# Designing a nanobody against a DUF5655 domain protein

The target is a DUF5655 domain-containing protein from Pedobacter quisquiliarum.

Target sequence: MTNMVFNDPQLAEFLSRKSAHSKLLLAHLVSAFDEIGEVHVHATKTMVGFRRRRNFAYIIQFGKGFIDFLLPFKEPFEDNLCFRKISQLPGEQTYNHHIRIMAAEDINEEVRFYMQKAYGLAD

Starting nanobody, numbered sequentially along the chain: QVQLQESGGGLVQPGGSLRLSCAASGSPISKYILGWYRQAPGKQRELVAAISRKRFTKYADSVKGRFTISRDNAKNTVYLQMNSLKPEDTAVYYCTARDIRDSGDYWGQGTQVTVSS

Modelled complex:
Amino acid sequence: MTNMVFNDPQLAEFLSRKSAHSKLLLAHLVSAFDEIGEVHVHATKTMVGFRRRRNFAYIIQFGKGFIDFLLPFKEPFEDNLCFRKISQLPGEQTYNHHIRIMAAEDINEEVRFYMQKAYGLAD
Amino acid sequence: QVQLQESGGGLVQPGGSLRLSCAASGSPISKYILGWYRQAPGKQRELVAAISRKRFTKYADSVKGRFTISRDNAKNTVYLQMNSLKPEDTAVYYCTARDIRDSGDYWGQGTQVTVSS
Repeated sequence: MTNMVFNDPQLAEFLSRKSAHSKLLLAHLVSAFDEIGEVHVHATKTMVGFRRRRNFAYIIQFGKGFIDFLLPFKEPFEDNLCFRKISQLPGEQTYNHHIRIMAAEDINEEVRFYMQKAYGLAD
Repeated sequence: QVQLQESGGGLVQPGGSLRLSCAASGSPISKYILGWYRQAPGKQRELVAAISRKRFTKYADSVKGRFTISRDNAKNTVYLQMNSLKPEDTAVYYCTARDIRDSGDYWGQGTQVTVSS
């Protein structure tokens, strides 16, 4: 993250209505990706995306005390503790793996393993 | 739909050990993530330990190195071995099961563990 530009007006506007706690959780997640490699963080109309050449991770919901974060993969990783839900996109081979982050400690070794896997596949 | 029944709670002195068991019926536990939660009076319920379908485990920091979760799919049972017990471990302990494809959680009725001199 150290190589990313944080003066993005669209991201700032998107985050202006989010709780202080969920923005702190975003910062923790961004810091964890910084340990893995260079990532561009951007806002869409409804989400925050994490991109190398293409998007490989998304925050799809900012709650008062949590963020919901997903990693798309081409296979389901059903032997896990960190995914609250794995859903298949209709008509596709893509499986969205959902993680709820409520505290920095929820970004644990297992979560980092899958973050690294998603990052690597987005090269 | 899975039903869960805890056993093995009781009164124990500080430093002692207990093994909790959770017998499942109605569905094989092999399809579930299993866990133990606890709730002390006046406190919120907290995760103690969880075990994935095959090999991942997770523990609360307060119990790491003292508690061990395990599962025996053939006996349809999940266990919590509790060693070096402290008064702070006093709580009602609940067994849980969760199917990752189904957002529903299943809970036992709980078993009391009391650690007191």

All structures and binding effects here are computed rather than measured, and may be mistaken.

## CDR2 and CDR3 along the target's loop

Problem: Is the variant with tyrosine in place of Lys54, methionine in place of Lys58 and serine in place of Ile100 predicted to bind worse?

Solution: Yes, far worse. In the starting binder, Lys54 makes a backbone hydrogen bond to the target's Asp79, Ile100 rests on target Ile86, and Lys58 only grazes the surface. The variant has no reliable pose, so contacts cannot single out a culprit.

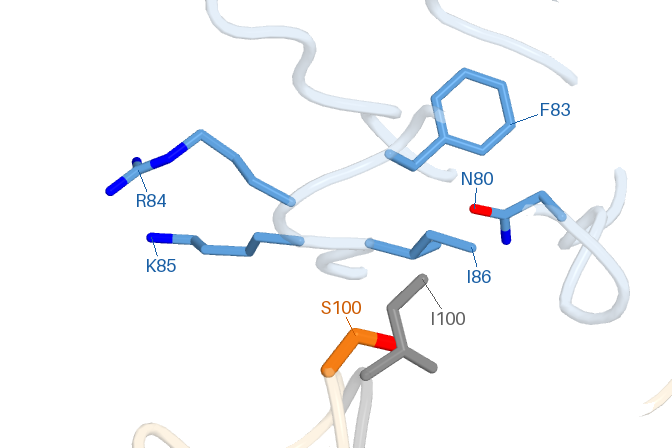
Serine in place of Ile100 near target Phe83, Arg84 and Ile86, overlaid on the earlier pose, with the old side chain gray, the new orange and the target blue. Only one of the repeated predictions is pictured each time, with dashes for its possible hydrogen bonds; the text goes by what most predictions agree on, which may be fewer bonds.

Problem: Are serine in place of Arg53, leucine in place of Lys54 and lysine in place of Arg101 predicted to be deleterious?

Solution: Yes, strongly. Both binder arginines form salt bridges with the target's Glu78, and the variant finds no convincing pose. Stripping positive charge from beside an acidic loop is a plausible cause. The starting design remains the running best.

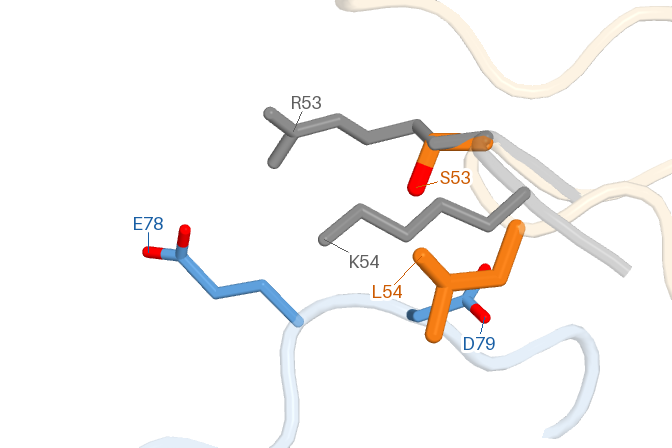
Leucine in place of Lys54 and serine in place of Arg53, overlaid on the earlier pose by target Glu78 and Asp79.

Problem: Verdict on glycine in place of Ile100?

Solution: Beneficial in the prediction, and this becomes the running best. The CDR3 position gives up its contact with target Ile86 and just brushes Glu78. Meanwhile, the binder's Arg53 moves its salt bridge from target Glu78 to Asp79, and its Ala50 meets target Leu81. Glycine's small size and flexibility may let the loops settle differently.

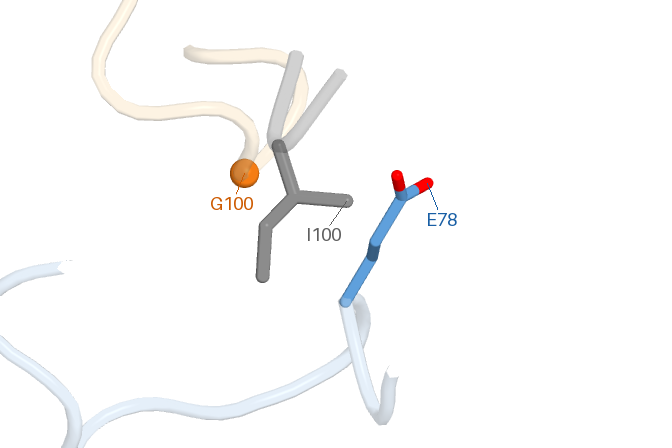
Glycine in place of Ile100 near target Glu78, with the old binder overlaid on the new pose.

## CDR1 and its neighboring loops

Problem: Is the variant with aspartate in place of Ile33 expected to bind worse?

Solution: Yes, much worse. This CDR1 isoleucine lightly touches the target from Glu78 to Leu81, and with aspartate no dependable pose emerges. A carboxylate here would probably be repelled by target Glu78 and Asp79.

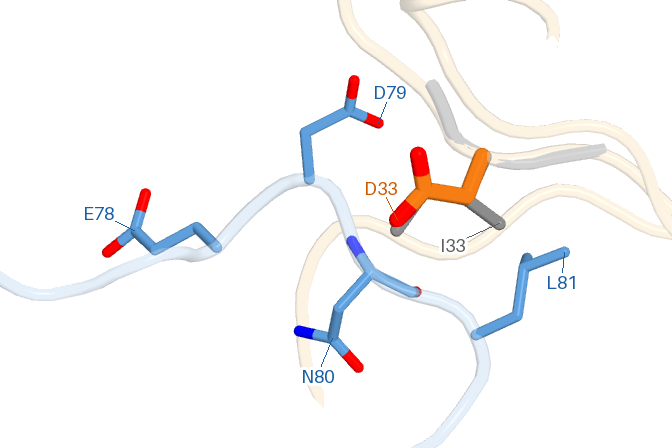
Aspartate in place of Ile33, overlaid on the earlier pose beside target Glu78, Asp79 and Leu81.

Problem: Is tryptophan in place of Arg55 predicted to be deleterious?

Solution: Yes, deleterious. The CDR2 arginine lies against Phe113 on a target helix, whereas tryptophan makes a backbone hydrogen bond to target Asp79. The binder's neighboring Phe56 also loses target Phe113 and Tyr114, suggesting that the bulky ring disturbs the loop's fit against the helix.

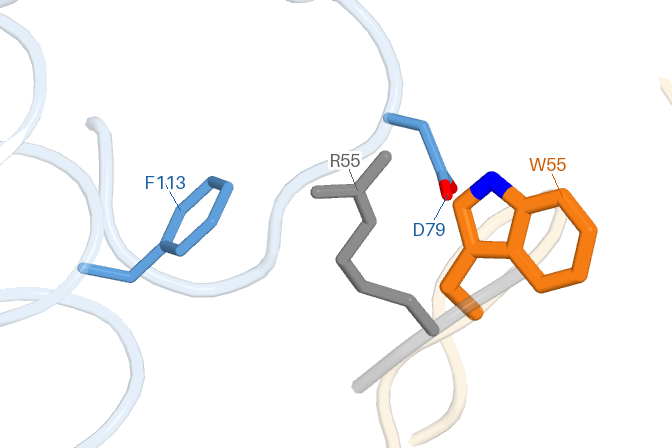
Tryptophan in place of Arg55, with target Asp79 and Phe113.

Problem: Verdict on methionine in place of Gly100, leucine in place of Arg101 and asparagine in place of Asp102?

Solution: Detrimental, as modelled. Methionine gains packing on target Phe83 and Arg84, but leucine only skims the target's Glu78, where arginine sat firmly. Position 102 makes no lasting contact either way. Losing glycine's flexibility or arginine's charge could each outweigh the added packing.

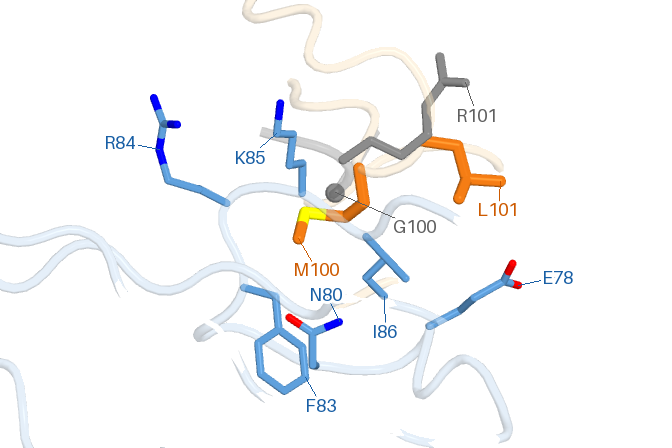
Methionine in place of Gly100 and leucine in place of Arg101 near target Glu78, Phe83 and Arg84, with the old binder overlaid on the new pose.

## Around the target's Asp79 and Leu81

Problem: Is the variant with arginine in place of Lys31, lysine in place of Arg53 and arginine in place of Asp99 predicted to bind worse?

Solution: No, far better, and all three mutations enter the running best. Lys53 keeps the backbone hydrogen bond and packing with target Asp79, while the salt bridge passes to the binder's Lys54, which also bonds to that aspartate's backbone. The binder's Ile33 now leans on it too. Positions 31 and 99 have no stable target contact before or after. The added positive charge may suit this acidic surface, but no mutation can take the credit alone.

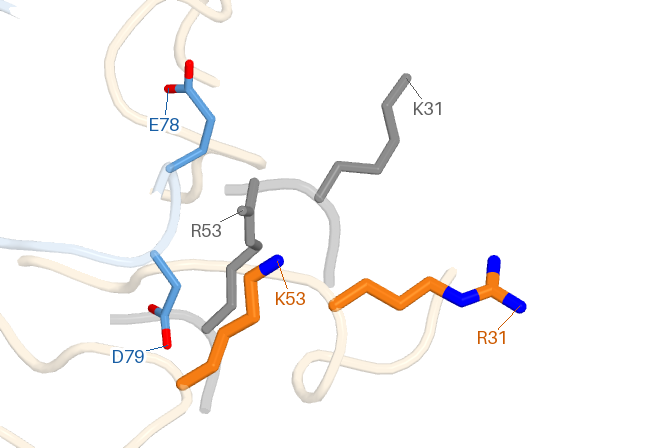
Lysine in place of Arg53 and arginine in place of Lys31, with target Glu78 and Asp79.

Problem: Is methionine in place of Thr57 expected to be deleterious?

Solution: Yes, deleterious. Either side chain only grazes target Leu81, so the direct contact explains little. The cost may be indirect, since the binder's Ile33 packing and Lys54 salt bridge with target Asp79 both disappear.

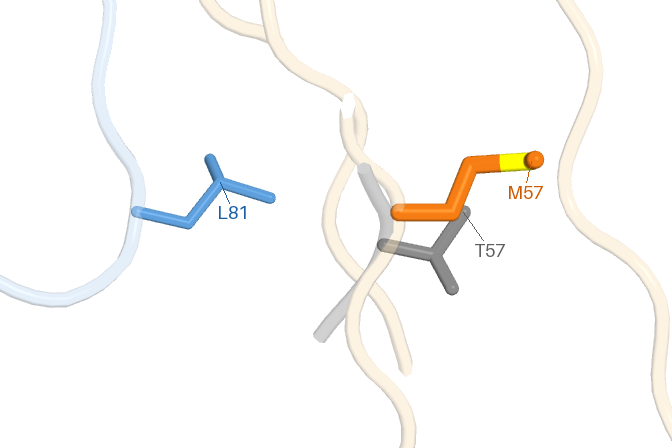
Methionine in place of Thr57 near target Leu81.

Problem: Verdict on lysine in place of Arg31, arginine in place of Lys53 and valine in place of Gly100?

Solution: Strongly detrimental in the model. The pose shifts, with the restored Arg53 bridging to target Glu78 and valine pressing against the same residue. Position 31 still makes no lasting contact, and the binder's Lys54 loses its salt bridge to target Asp79. Because valine accompanies the two reversions, their effects cannot be separated.

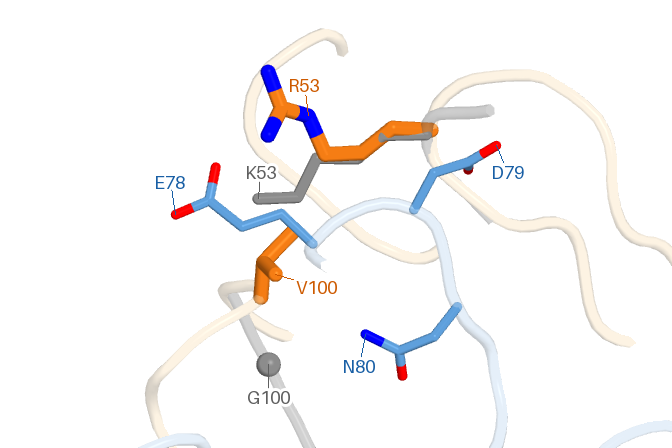
Arginine in place of Lys53 and valine in place of Gly100 near target Glu78 and Asp79, with the old binder overlaid on the new pose.

## CDR2 between the target's loop and helix

Problem: Is the variant with methionine in place of Ile33, arginine in place of Phe56 and histidine in place of Arg101 predicted to bind worse?

Solution: Yes, far worse. Methionine keeps target Asp79 and adds Leu81, but the other mutations give up much more. The binder's Phe56 lies across target Glu109, Glu110 and Phe113, a helical patch that arginine abandons. Arg101 hydrogen-bonds to the target backbone at Glu78, Phe83 and Arg84, while the shorter histidine merely brushes target Lys85 and Ile86. Either loss could matter.

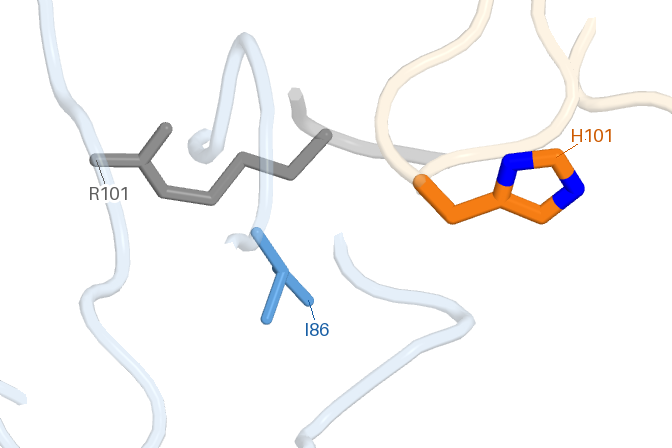
Histidine in place of Arg101 near target Ile86, with the old binder overlaid on the new pose.

Problem: Is aspartate in place of Phe56 predicted to be deleterious?

Solution: Yes, severely. The pose moves, and aspartate loses the helix, keeping only a faint touch on target Leu81. It lacks a ring to lay against target Phe113, and the helix's glutamates probably repel it.

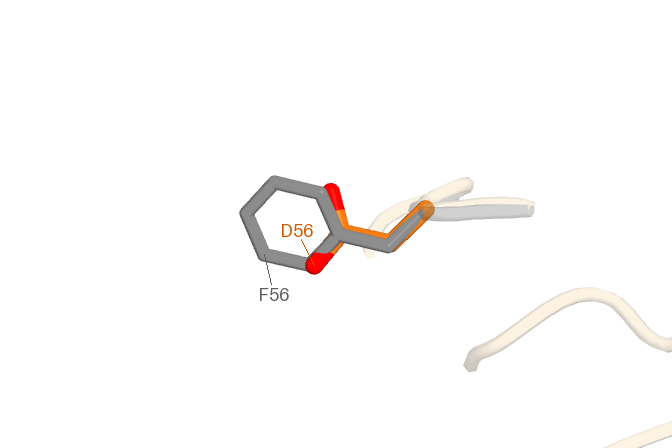
Aspartate in place of Phe56, with the old binder overlaid on the new pose and no target residue close enough to draw.

Problem: Verdict on aspartate in place of Ser52?

Solution: Very detrimental, by prediction. Serine nestles against target Leu81. Aspartate keeps that contact but puts negative charge close to target Asp79 and Glu110, and the binder's Lys54 loses its backbone hydrogen bond to that Asp79. Repulsion is the likely explanation.

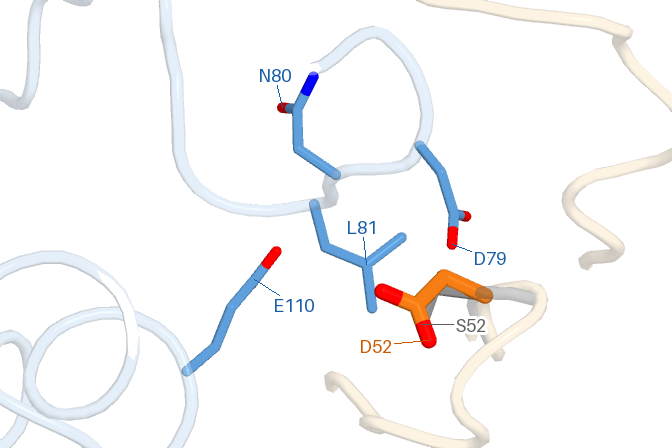
Aspartate in place of Ser52 among target Asp79, Leu81 and Glu110.

Problem: Is the variant with serine in place of Phe56 expected to bind worse?

Solution: Yes, far worse. Serine also loses the target helix, and the binder's Lys54 salt bridge to target Asp79 goes with it. Since serine is uncharged, the missing aromatic bulk, and not just repulsion, seems to be what hurts at this position.

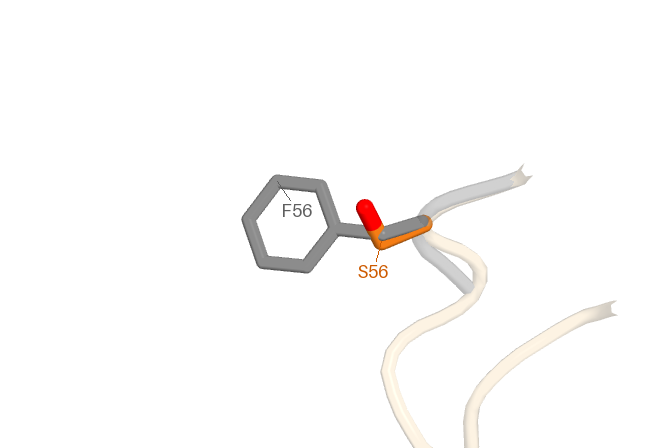
Serine in place of Phe56, with the old binder overlaid on the new pose and no target residue within drawing range.

## CDR3 and its surroundings

Problem: Is alanine in place of Ser103 predicted to be deleterious?

Solution: No, it is about neutral. Neither side chain holds a contact with the target, so the hydroxyl appears dispensable. The running best keeps serine.

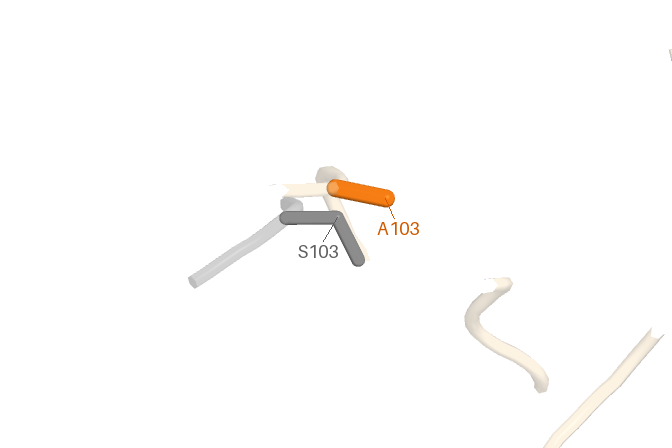
Alanine in place of Ser103, with no target residue near enough to show.

Problem: Verdict on tyrosine in place of Gly100?

Solution: Detrimental, as computed. Glycine brushes target Glu78, while tyrosine finds no stable partner. The binder's Arg55 and Phe56 gain helix contacts, but its Ile33 packing and Lys54 salt bridge with target Asp79 are lost. As with isoleucine, a side chain here seems to disfavor the better arrangement.

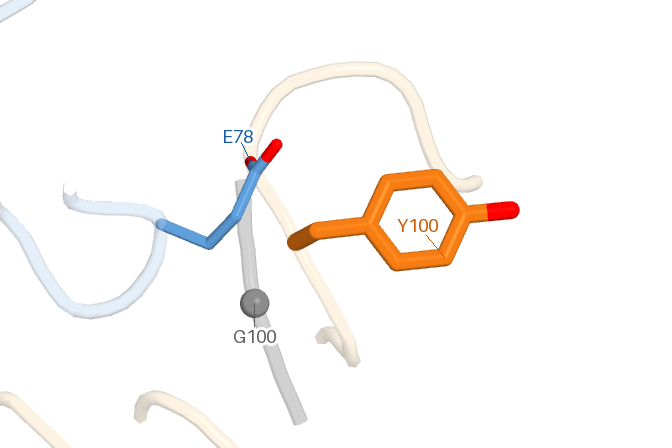
Tyrosine in place of Gly100 near target Glu78.

Problem: Is the variant with glycine in place of Ile51, arginine in place of Phe56 and asparagine in place of Gly100 predicted to bind worse?

Solution: Yes, much worse, with no trustworthy pose. The binder's Ile51 hardly touches the target but may support CDR2. Phe56 and Gly100 have each been costly to replace alone, so several causes are possible.

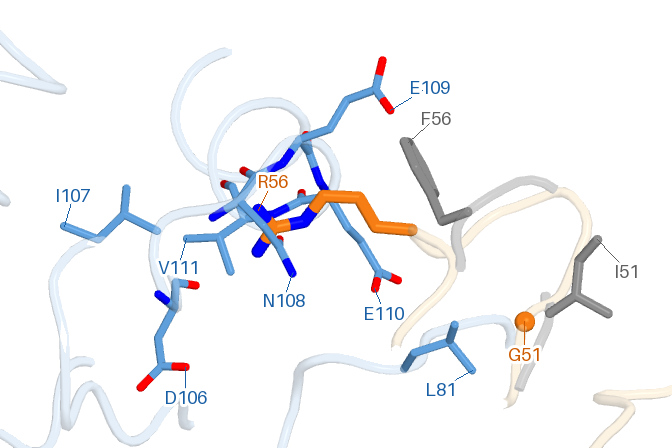
Arginine in place of Phe56 and glycine in place of Ile51, overlaid on the earlier pose near target Leu81, Glu109 and Glu110.

Problem: Are valine in place of Ile33, aspartate in place of Ala50 and histidine in place of Arg101 expected to be deleterious?

Solution: Yes, deleterious. The shorter valine loosens the contact with target Asp79, and aspartate sets a charge against the target's hydrophobic Leu81, where alanine sat. Histidine keeps a backbone hydrogen bond to target Glu78 but loses arginine's hold from Phe83 to Ile86. Any of these could contribute.

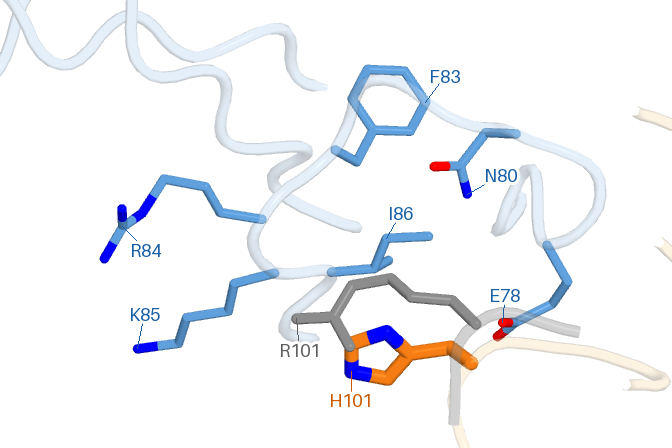
Histidine in place of Arg101, with target Glu78, Phe83, Arg84 and Ile86.

## What this target wants

The overall best carries arginine in place of Lys31, lysine in place of Arg53, arginine in place of Asp99 and glycine in place of Ile100. It is predicted to bind far better than the start, with moderate confidence in the modelled interface.

Final sequence: QVQLQESGGGLVQPGGSLRLSCAASGSPISRYILGWYRQAPGKQRELVAAISKKRFTKYADSVKGRFTISRDNAKNTVYLQMNSLKPEDTAVYYCTARRGRDSGDYWGQGTQVTVSS

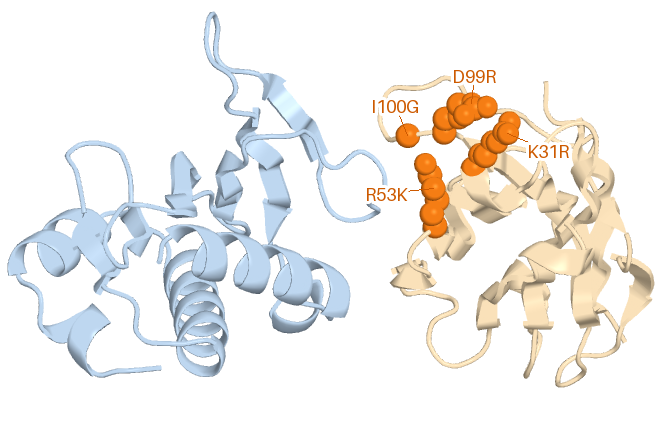
The final complex, with the target pale blue, the binder pale orange and the mutated side chains as orange spheres.

The predictions favor a positively charged binder centered on the target's Asp79, held by the binder's Lys53 and Lys54 and flanked by hydrophobic Ile33. Small, uncharged residues at binder positions 50 and 52 suit target Leu81. The binder's Phe56 supplies aromatic bulk against the target helix, and its long Arg101 reaches the target backbone at Phe83 and Arg84, though that arginine is only ever replaced alongside other mutations. Glycine is preferred at binder position 100.

The predictions disfavor aspartate at binder positions 33, 52 and 56, loss of the ring at 56, and bulkier residues at 55, 57 and 100. Here, a new local contact seems to count for less than preserving the hold on the target's acidic loop and neighboring helix.